# A nanobody against a P-II family nitrogen regulator

A phenylalanine on a loop, just ahead of a helix and with acidic residues nearby, marked this site on a bacterial P-II family nitrogen regulator. Every structure and outcome here was computed, and none was measured.

Target sequence: MKLVQVIIAPEKLESVKEALAEAEVFRFTITEVQGTGHQRAQATVADEPVDIEMFRKIKLEIAVNDSFLQPTIDAVMKAAGDDAVGVGKVLVLRLDDVIRIRTGEHGSDAI

Starting nanobody: QVQLQESGGGLVQPGGSLRLSCAASGFPVSSAAMSWVRQAPGEGREWVSTIMRKGGTTYYADSVEGRFTIARDNVKNTLYLLMDSLKSDDTAVYYCARFDPGGNGYSYAYWGQGTQVTVSS

Predicted starting complex, target first:
């Protein structure tokens, strides 16, 4: 079991959702976040320090069994790969357990 | 009603080859993501390979990539697993499975009875 965390620009969200649906990945959560990023190219023009610039980003969290890990990654890369290279990331975390609150199921069946 | 029937298992020597078949009835094999899953004695279930519904894209577990090939024949309504370069670690009961729509890769709605593959000298 893995947790796939996807950090992308907001304008990529709909194309990523469409690609995930094509890969039959239908269950995920979305959080609006702020992050630093590629602003270093424009961070300082004057002598004075500036506040660290924060950019709006979308974080998707996708719990998958191992059979769908690579299909999930491929869908995200297809939908967000070109423009997201400078700002996007895919993080893959191992999950020790998943518990479905409604039923109390544990593990792979809970996803 | 949906049914899956595996066949083609048997005893084979290391380095040998087998072709497993999964005859499907009650649905087209092209209408769902389909997988092979195996279970060795005393072990949990291990995912082997998946063929996706759209475009027929294929995925493999690291342990079998480069040796196994998943395919489907839409005319015969049959899923295949071509196994080459078999090792003793491949000894297991092999199951054909269909994904439940909306699952993230584990909620298989339908399973076959399995076919035994034994790799031994």
């Amino acid at each position: 079991m893995k947790l796939v965390q996807v950090i992308i620009a907001p304008e990529k969200l709909e194309s990523v959702k469409e690609a995930l649906a094509e890969a039959e990945v239908f269950r995920f959560t979305i959080t609006e976040v702020q992050g630093t990023g590629h602003q270093r190219a424009q961070a300082t023009v004057a002598d004075e320090p500036v506040d660290i610039e924060m950019f709006r980003k979308i974080k998707l969290e996708i719990a998958v069994n191992d059979s769908f890990l690579q299909p999930t990654i491929d869908a995200v890369m297809k939908a967000a790969g070109d423009d997201a290279v400078g700002v996007g990331k895919v993080l893959v975390l191992r999950l020790d357990d998943v518990i479905r609150i409604r039923t109390g199921e544990h593990g792979s069946d809970a996803i | 009603q949906v049914q899956l029937q595996e066949s083609g298992g048997g005893l084979v020597q290391p380095g040998g080859s087998l072709r497993l078949s999964c005859a499907a009835s009650g649905f087209p094999v092209s209408s769902a993501a389909m997988s092979w899953v195996r279970q060795a004695p005393g072990e949990g279930r291990e995912w082997v390979s998946t063929i996706m519904r759209k475009g027929g894209t294929t995925y493999y577990a690291d342990s079998v990539e480069g040796r196994f090939t998943i395919a489907r024949d839409n005319v015969k309504n049959t899923l295949y697993l071509l196994m080459d370069s078999l090792k003793s670690d491949d000894t297991a009961v092999y199951y054909c499975a269909r994904f439940d729509p909306g699952g993230n890769g584990y909620s298989y709605a339908y399973w076959g009875q399995g076919t035994q593959v034994t790799v031994s000298s």

Numbering ran sequentially along each chain, not by an antibody scheme. Each step mutated the template, the best nanobody so far.

## Step 1: Y59M, G105M

The binder's Tyr59, in CDR2, lay against target helix residues Gln70, Pro71 and Asp74, hydrogen-bonding to the last. Gly105, in CDR3, grazed target Asn65, Ser67 and Phe68. Predicted affinity fell sharply, and no reliable pose emerged. Methionine lacks tyrosine's ring and hydroxyl, though either mutation could have been responsible.

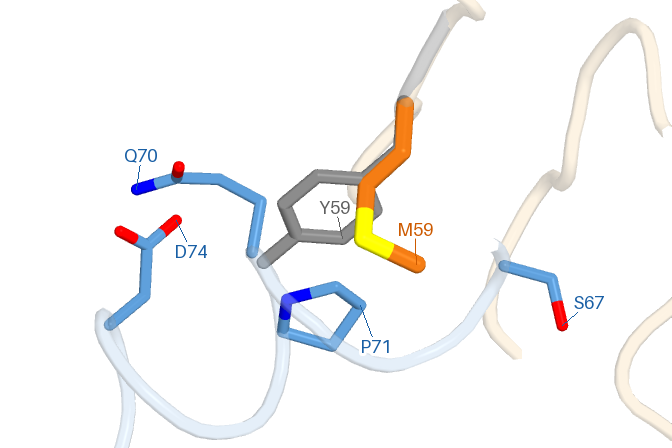
Y59M overlaid on the template pose by target Gln70, Pro71 and Asp74, with the old side chain gray, the new orange and the target blue. Throughout, dashed lines are the polar contacts of just the one model drawn; the description keeps to bonds found in a majority of the models.

## Step 2: Y59L, F99R, Y106F

Binder Tyr59 met the helix, while in CDR3 Phe99 rested on target Phe68 and Tyr106 on target Asn65. The variant was a poorer predicted binder and could not be placed with confidence. Losing aromatic rings at both 59 and 99 may have loosened the packing.

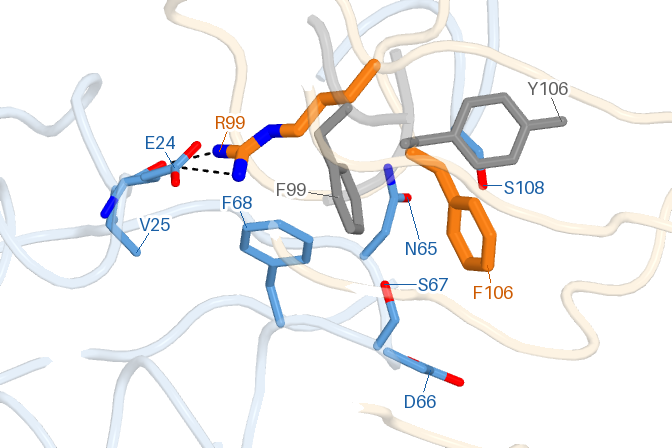
Y106F and F99R near target Asn65 and Phe68.

## Step 3: G103P, G105D, Y106W

In CDR3, Gly103 brushed target Glu24 and Phe26, Gly105 skimmed the target's Phe68 loop, and Tyr106 met its Asn65. Binding was predicted to be weaker, with an uncertain pose. Replacing two glycines may have restricted the shapes CDR3 could adopt.

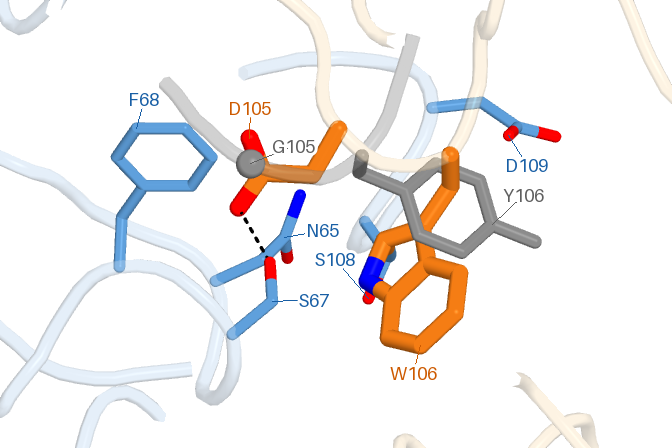
Y106W and G105D near target Asn65, Ser67 and Phe68.

## Step 4: Y59F, G102D, Y106L

Binder Tyr59 hydrogen-bonded to target Asp74, Gly102's backbone bonded to target Arg27, and Tyr106 leaned on target Asn65. Predicted affinity fell. There was no dependable pose, but phenylalanine lacks the hydroxyl that reached Asp74, one possible cost.

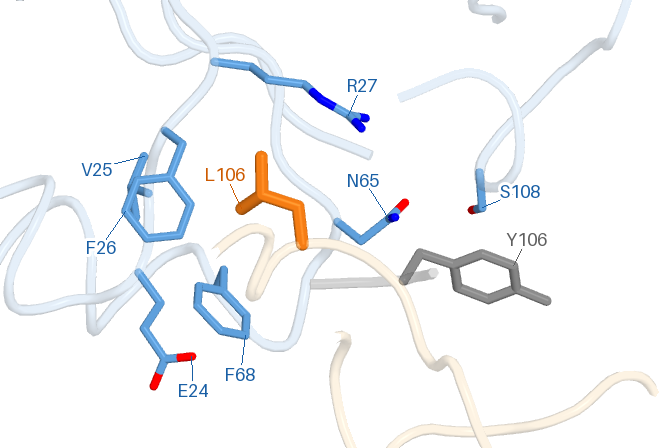
Y106L overlaid on the template pose, near target Arg27, Asn65 and Phe68.

## Step 5: G55D, F99A, Y106G

Gly55, in CDR2, had no stable contact, while binder Phe99 and Tyr106 touched target Phe68 and Asn65, respectively. Predicted affinity hardly moved, and the template was kept. Ala99 lost contact and Gly106 only grazed the target, but binder Ala33 now met Phe68. Apparently neither ring was indispensable in this combination.

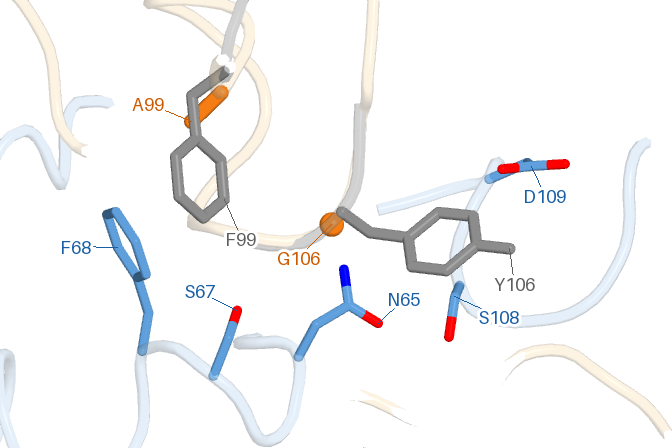
Y106G and F99A near target Asn65 and Phe68.

## Step 6: Y59N, G103R, Y106W

Binder Tyr59 covered the helix, Gly103 lightly touched target Glu24 and Phe26, and Tyr106 met target Asn65. The result was a poorer predicted binder with no settled pose. Asparagine can donate hydrogen bonds, but was perhaps too short to stand in for tyrosine.

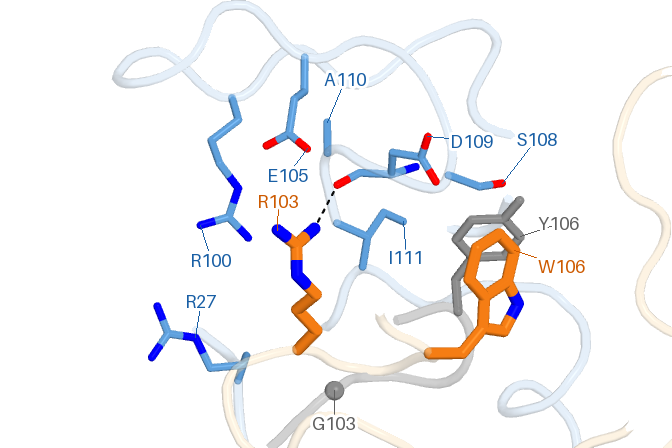
Y106W and G103R near target Arg27, Asp109 and Ile111.

## Step 7: K54R, Y59G, G105W

In CDR2, Lys54 formed a salt bridge with target Glu22 and Tyr59 lay on the helix; binder Gly105 skirted the Phe68 loop. This variant was predicted to bind much more weakly, and its placement was unreliable. Arginine preserved the charge, so losing the ring at 59 or adding bulk at 105 seemed likelier causes.

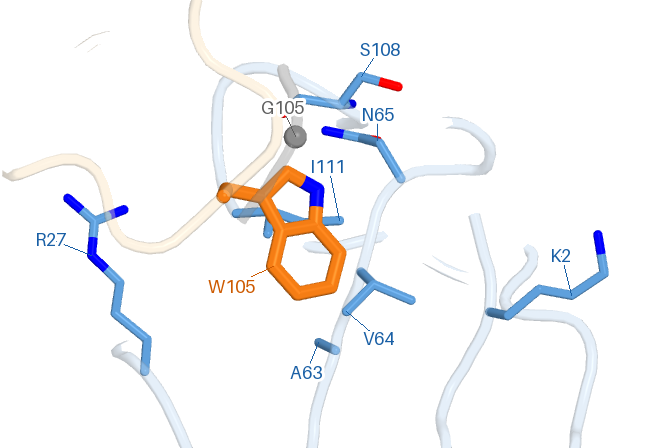
G105W overlaid on the template pose, near target Arg27, Val64 and Asn65.

## Step 8: Y59L, G105A

Binder Tyr59 contacted target Gln70, Pro71 and Asp74, and Gly105 just reached the preceding loop. Predicted affinity fell steeply, leaving no trustworthy pose. The drop exceeded that of step 2, which shared Y59L, hinting that even alanine suited position 105 poorly, though the other mutations differed too.

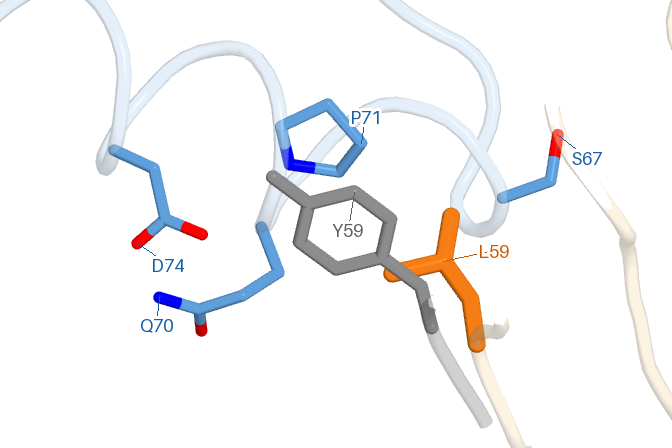
Y59L beside target Gln70, Pro71 and Asp74.

## Step 9: K54I, G102E, N104P

Binder Lys54 paired with target Glu22, and Gly102 bonded to target Arg27. Asn104, in CDR3, hydrogen-bonded to the target backbone at Phe26, Arg27, Ala63 and Asn65, and touched Val64 and Ile111. Predicted affinity was about the same, so the template stayed.

Ile54 still touched Glu22, while Glu102 and Pro104 made little contact. Their neighbours may have compensated: binder Gly103 now bonded to Arg27, and Tyr106 to the Phe26 backbone.

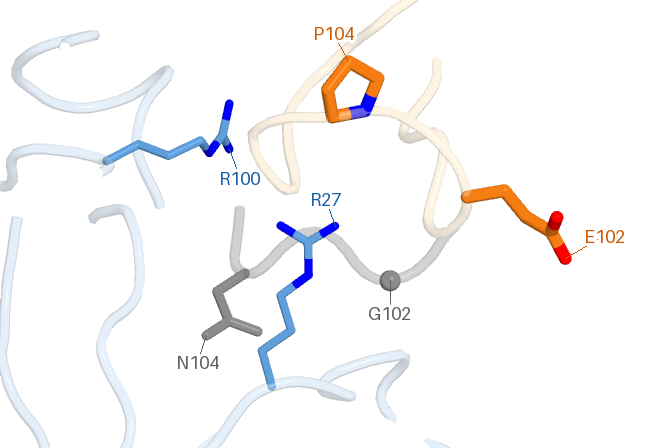
N104P and G102E near target Arg27 and Arg100, with the old binder overlaid on the new pose.

## Step 10: F99H

Phe99, at the start of CDR3, sat against target Phe68. Predicted affinity rose, and the variant became the template. His99 kept that contact, binder Ala33 joined it on Phe68, and Tyr106 gained target Val25 and Val64, although Asn104 lost its bond to target Ala63. The smaller ring probably let neighbouring residues settle closer while preserving a contact that alanine had given up in step 5.

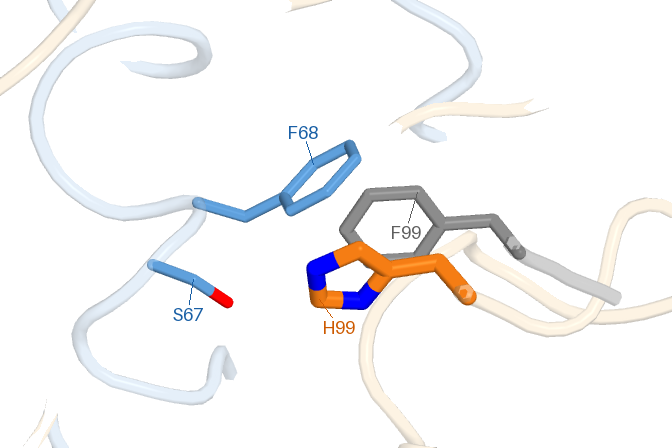
F99H beside target Ser67 and Phe68.

## Step 11: G102W

In the new template, Gly102 only grazed target Arg27. Predicted affinity was essentially unchanged, and the mutation was not kept. Trp102 bonded to Arg27 through its backbone, but binder Tyr106 lost its bond to target Asn65 and its contact with Ile111. Gain and loss may have cancelled.

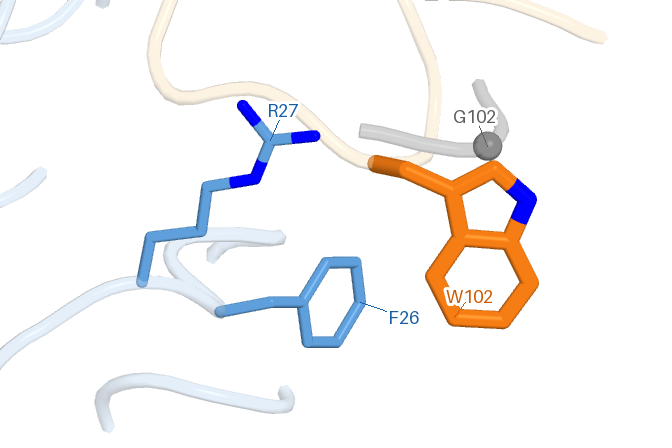
G102W beside target Phe26 and Arg27.

## Step 12: Y59S

Binder Tyr59 rested on target Gln70 and Pro71 and hydrogen-bonded to Asp74. Serine made a far poorer predicted binder, with no credible pose. This single mutation isolated the position's importance. Serine retains a hydroxyl, but presumably could neither cover the proline nor reach the aspartate.

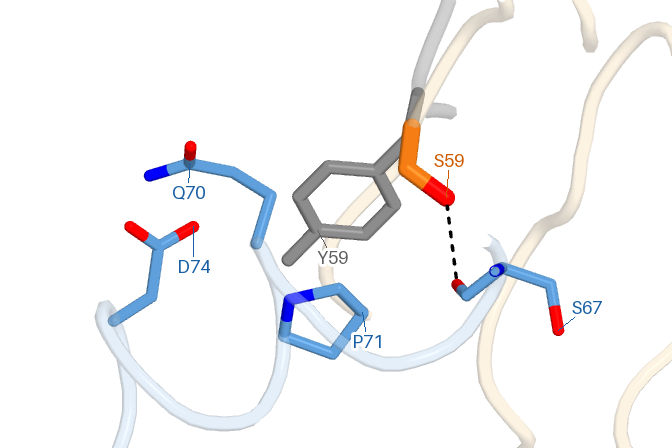
Y59S beside target Gln70, Pro71 and Asp74.

## Step 13: M52I, Y59V, N104R

Met52, in CDR2, lay against target Phe68 and Pro71, Tyr59 held the helix, and binder Asn104 bonded to the target backbone at Phe26 and Arg27. Predicted affinity fell heavily, and the pose was unresolved. Losing Tyr59 could have sufficed, so the other mutations could not be judged.

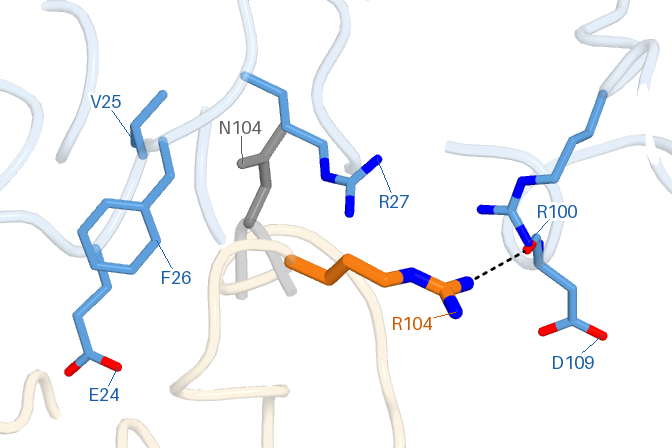
N104R near target Glu24, Phe26 and Arg27.

## Step 14: M52E

Binder Met52 covered the nonpolar patch of target Phe68 and Pro71. The glutamate variant was predicted to bind more weakly. No firm pose was available, but burying a carboxylate against those rings, on an already acidic surface, was probably costly.

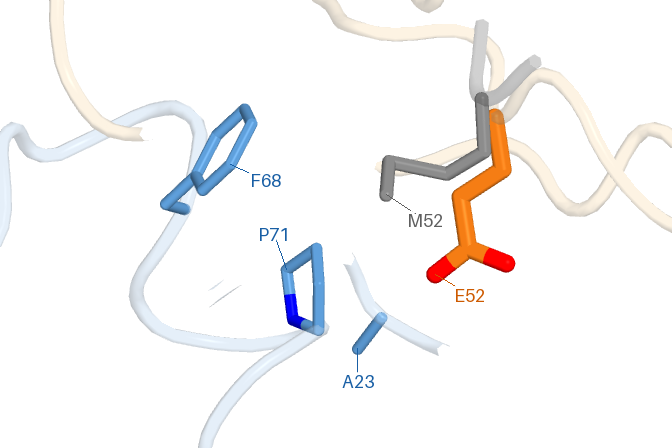
M52E beside target Ala23, Phe68 and Pro71.

## Step 15: A33F, Y106H

Ala33, in CDR1, touched target Phe68. Binder Tyr106 nestled among target Val25, Val64, Phe68 and Ile111, with its backbone bonded to Asn65. Predicted affinity fell. Phe33 added target Ala23 and Glu24, but binder Met52 came off Phe68, and His106 kept only the backbone bond. Either crowding at 33 or lost packing at 106 could have explained it.

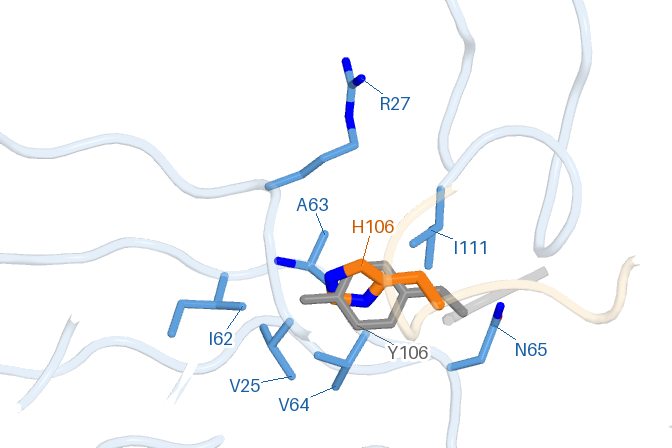
Y106H among target Val25, Val64, Asn65 and Ile111.

## Step 16: Y59R, H99Y

Binder Tyr59 engaged the helix, and His99 touched target Phe68. Much weaker binding was predicted, without a convincing pose. Arginine might in principle pair with target Asp74, but the result resembled other losses of Tyr59, and the larger ring at 99 may have added to the cost.

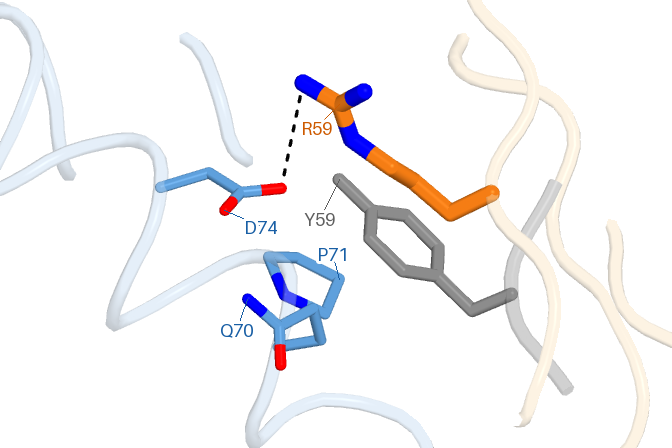
Y59R beside target Gln70, Pro71 and Asp74.

## Step 17: A33W

The binder's small Ala33 sat against target Phe68. Tryptophan gave a poorer predicted binder. Trp33 hydrogen-bonded to target Glu24 and covered Phe68 and Pro71, while binder Met52 lost both of those rings and Tyr106 lost target Val25. As in step 15, a bulky residue seemed to win its contacts at the methionine's expense.

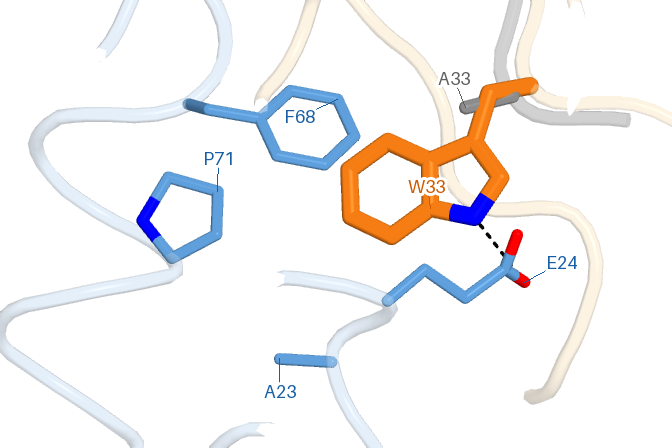
A33W beside target Glu24, Phe68 and Pro71.

## Step 18: K54I, N104S

Binder Lys54 was salt-bridged to target Glu22, and Asn104 bonded to the target backbone at Phe26 and Arg27. The variant was predicted to bind more tightly, and both mutations entered the template.

Ile54 only brushed Glu22 and Glu24. Ser104 made a backbone-to-backbone bond with Phe26 and leaned on Arg27. Further along CDR3, Ser107 bonded to the backbone of target Ile111, and Tyr108 met target Asn65. The smaller serine may have let the loop seat better, though neither mutation was tested alone.

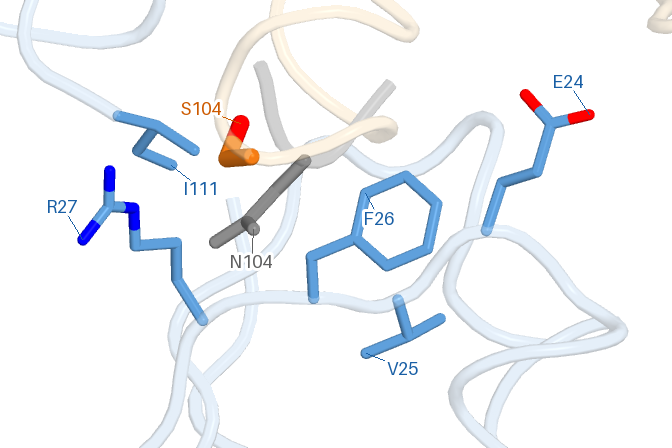
N104S near target Phe26, Arg27 and Ile111.

## Step 19: P28T, P101R, Y106S

Pro28, in CDR1, had no lasting contact, and Pro101, in CDR3, skimmed target Glu24 and Phe26. Binder Tyr106 lay among target Val25, Ile62, Ala63, Val64, Phe68 and Ile111, hydrogen-bonding to Arg27 and Asn65. Predicted affinity rose, and all three mutations were kept.

Thr28 still made no regular contact, while Arg101 formed a salt bridge with Glu24. Ser106 touched Val64, Asn65 and Phe68, kept its backbone bond and added a bond to the Asn65 backbone. Binder Ser104 replaced Ser107 in bonding to Ile111. The charge pairing and close polar fit plausibly outweighed the lost ring, but their shares could not be separated.

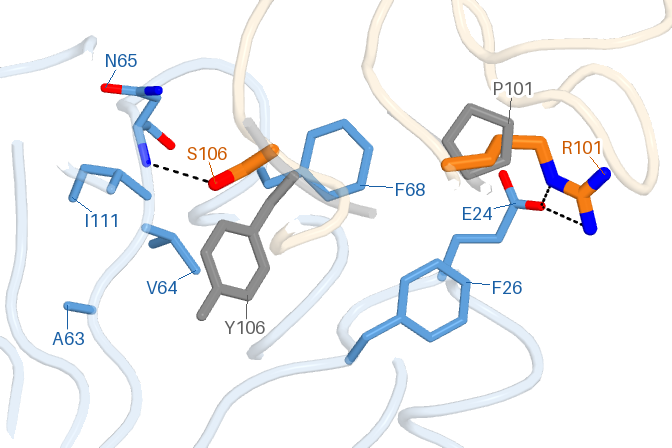
Y106S and P101R near target Glu24, Val64, Asn65 and Phe68.

## The final design and what the target wanted

The best design carried P28T, K54I, F99H, P101R, N104S and Y106S. It was a far better predicted binder than the start, with a confidently modelled interface.

Final nanobody: QVQLQESGGGLVQPGGSLRLSCAASGFTVSSAAMSWVRQAPGEGREWVSTIMRIGGTTYYADSVEGRFTIARDNVKNTLYLLMDSLKSDDTAVYYCARHDRGGSGSSYAYWGQGTQVTVSS

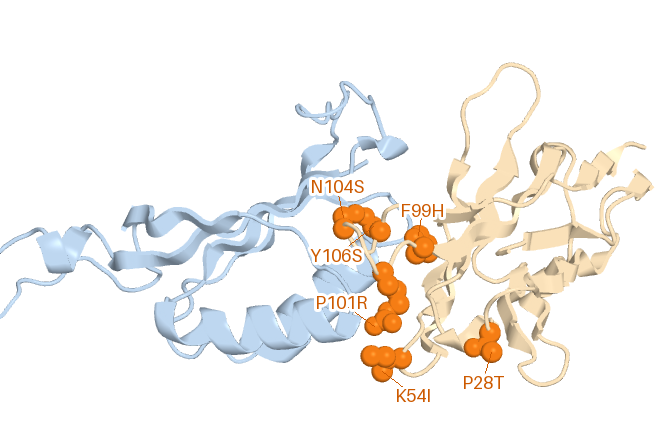
The final complex, with the target pale blue, the binder pale orange and side chains that differ from the start as orange spheres.

The predictions favored tyrosine at binder position 59, with its ring against target Gln70 and Pro71 and its hydroxyl at Asp74. Around target Phe68 they favored a snug group of binder residues: small Ala33, flexible nonpolar Met52 and compact His99. Framework Trp47, never varied, lay against target Asp66 and Ser67.

Target Glu24 was met by positive charge, from binder Arg101 and the unmutated Arg53, whereas the salt bridge from position 54 appeared expendable. In CDR3, the favored combinations put serines at 104 and 106, hydrogen-bonding to the target backbone at Phe26, Ile111 and Asn65, with binder Tyr108 bonding to target Ser67.

The predictions argued against replacing Tyr59, putting a negative charge at 52 or placing a large aromatic residue at 33. Keeping Gly105 also looked prudent, although it was only ever changed alongside other residues.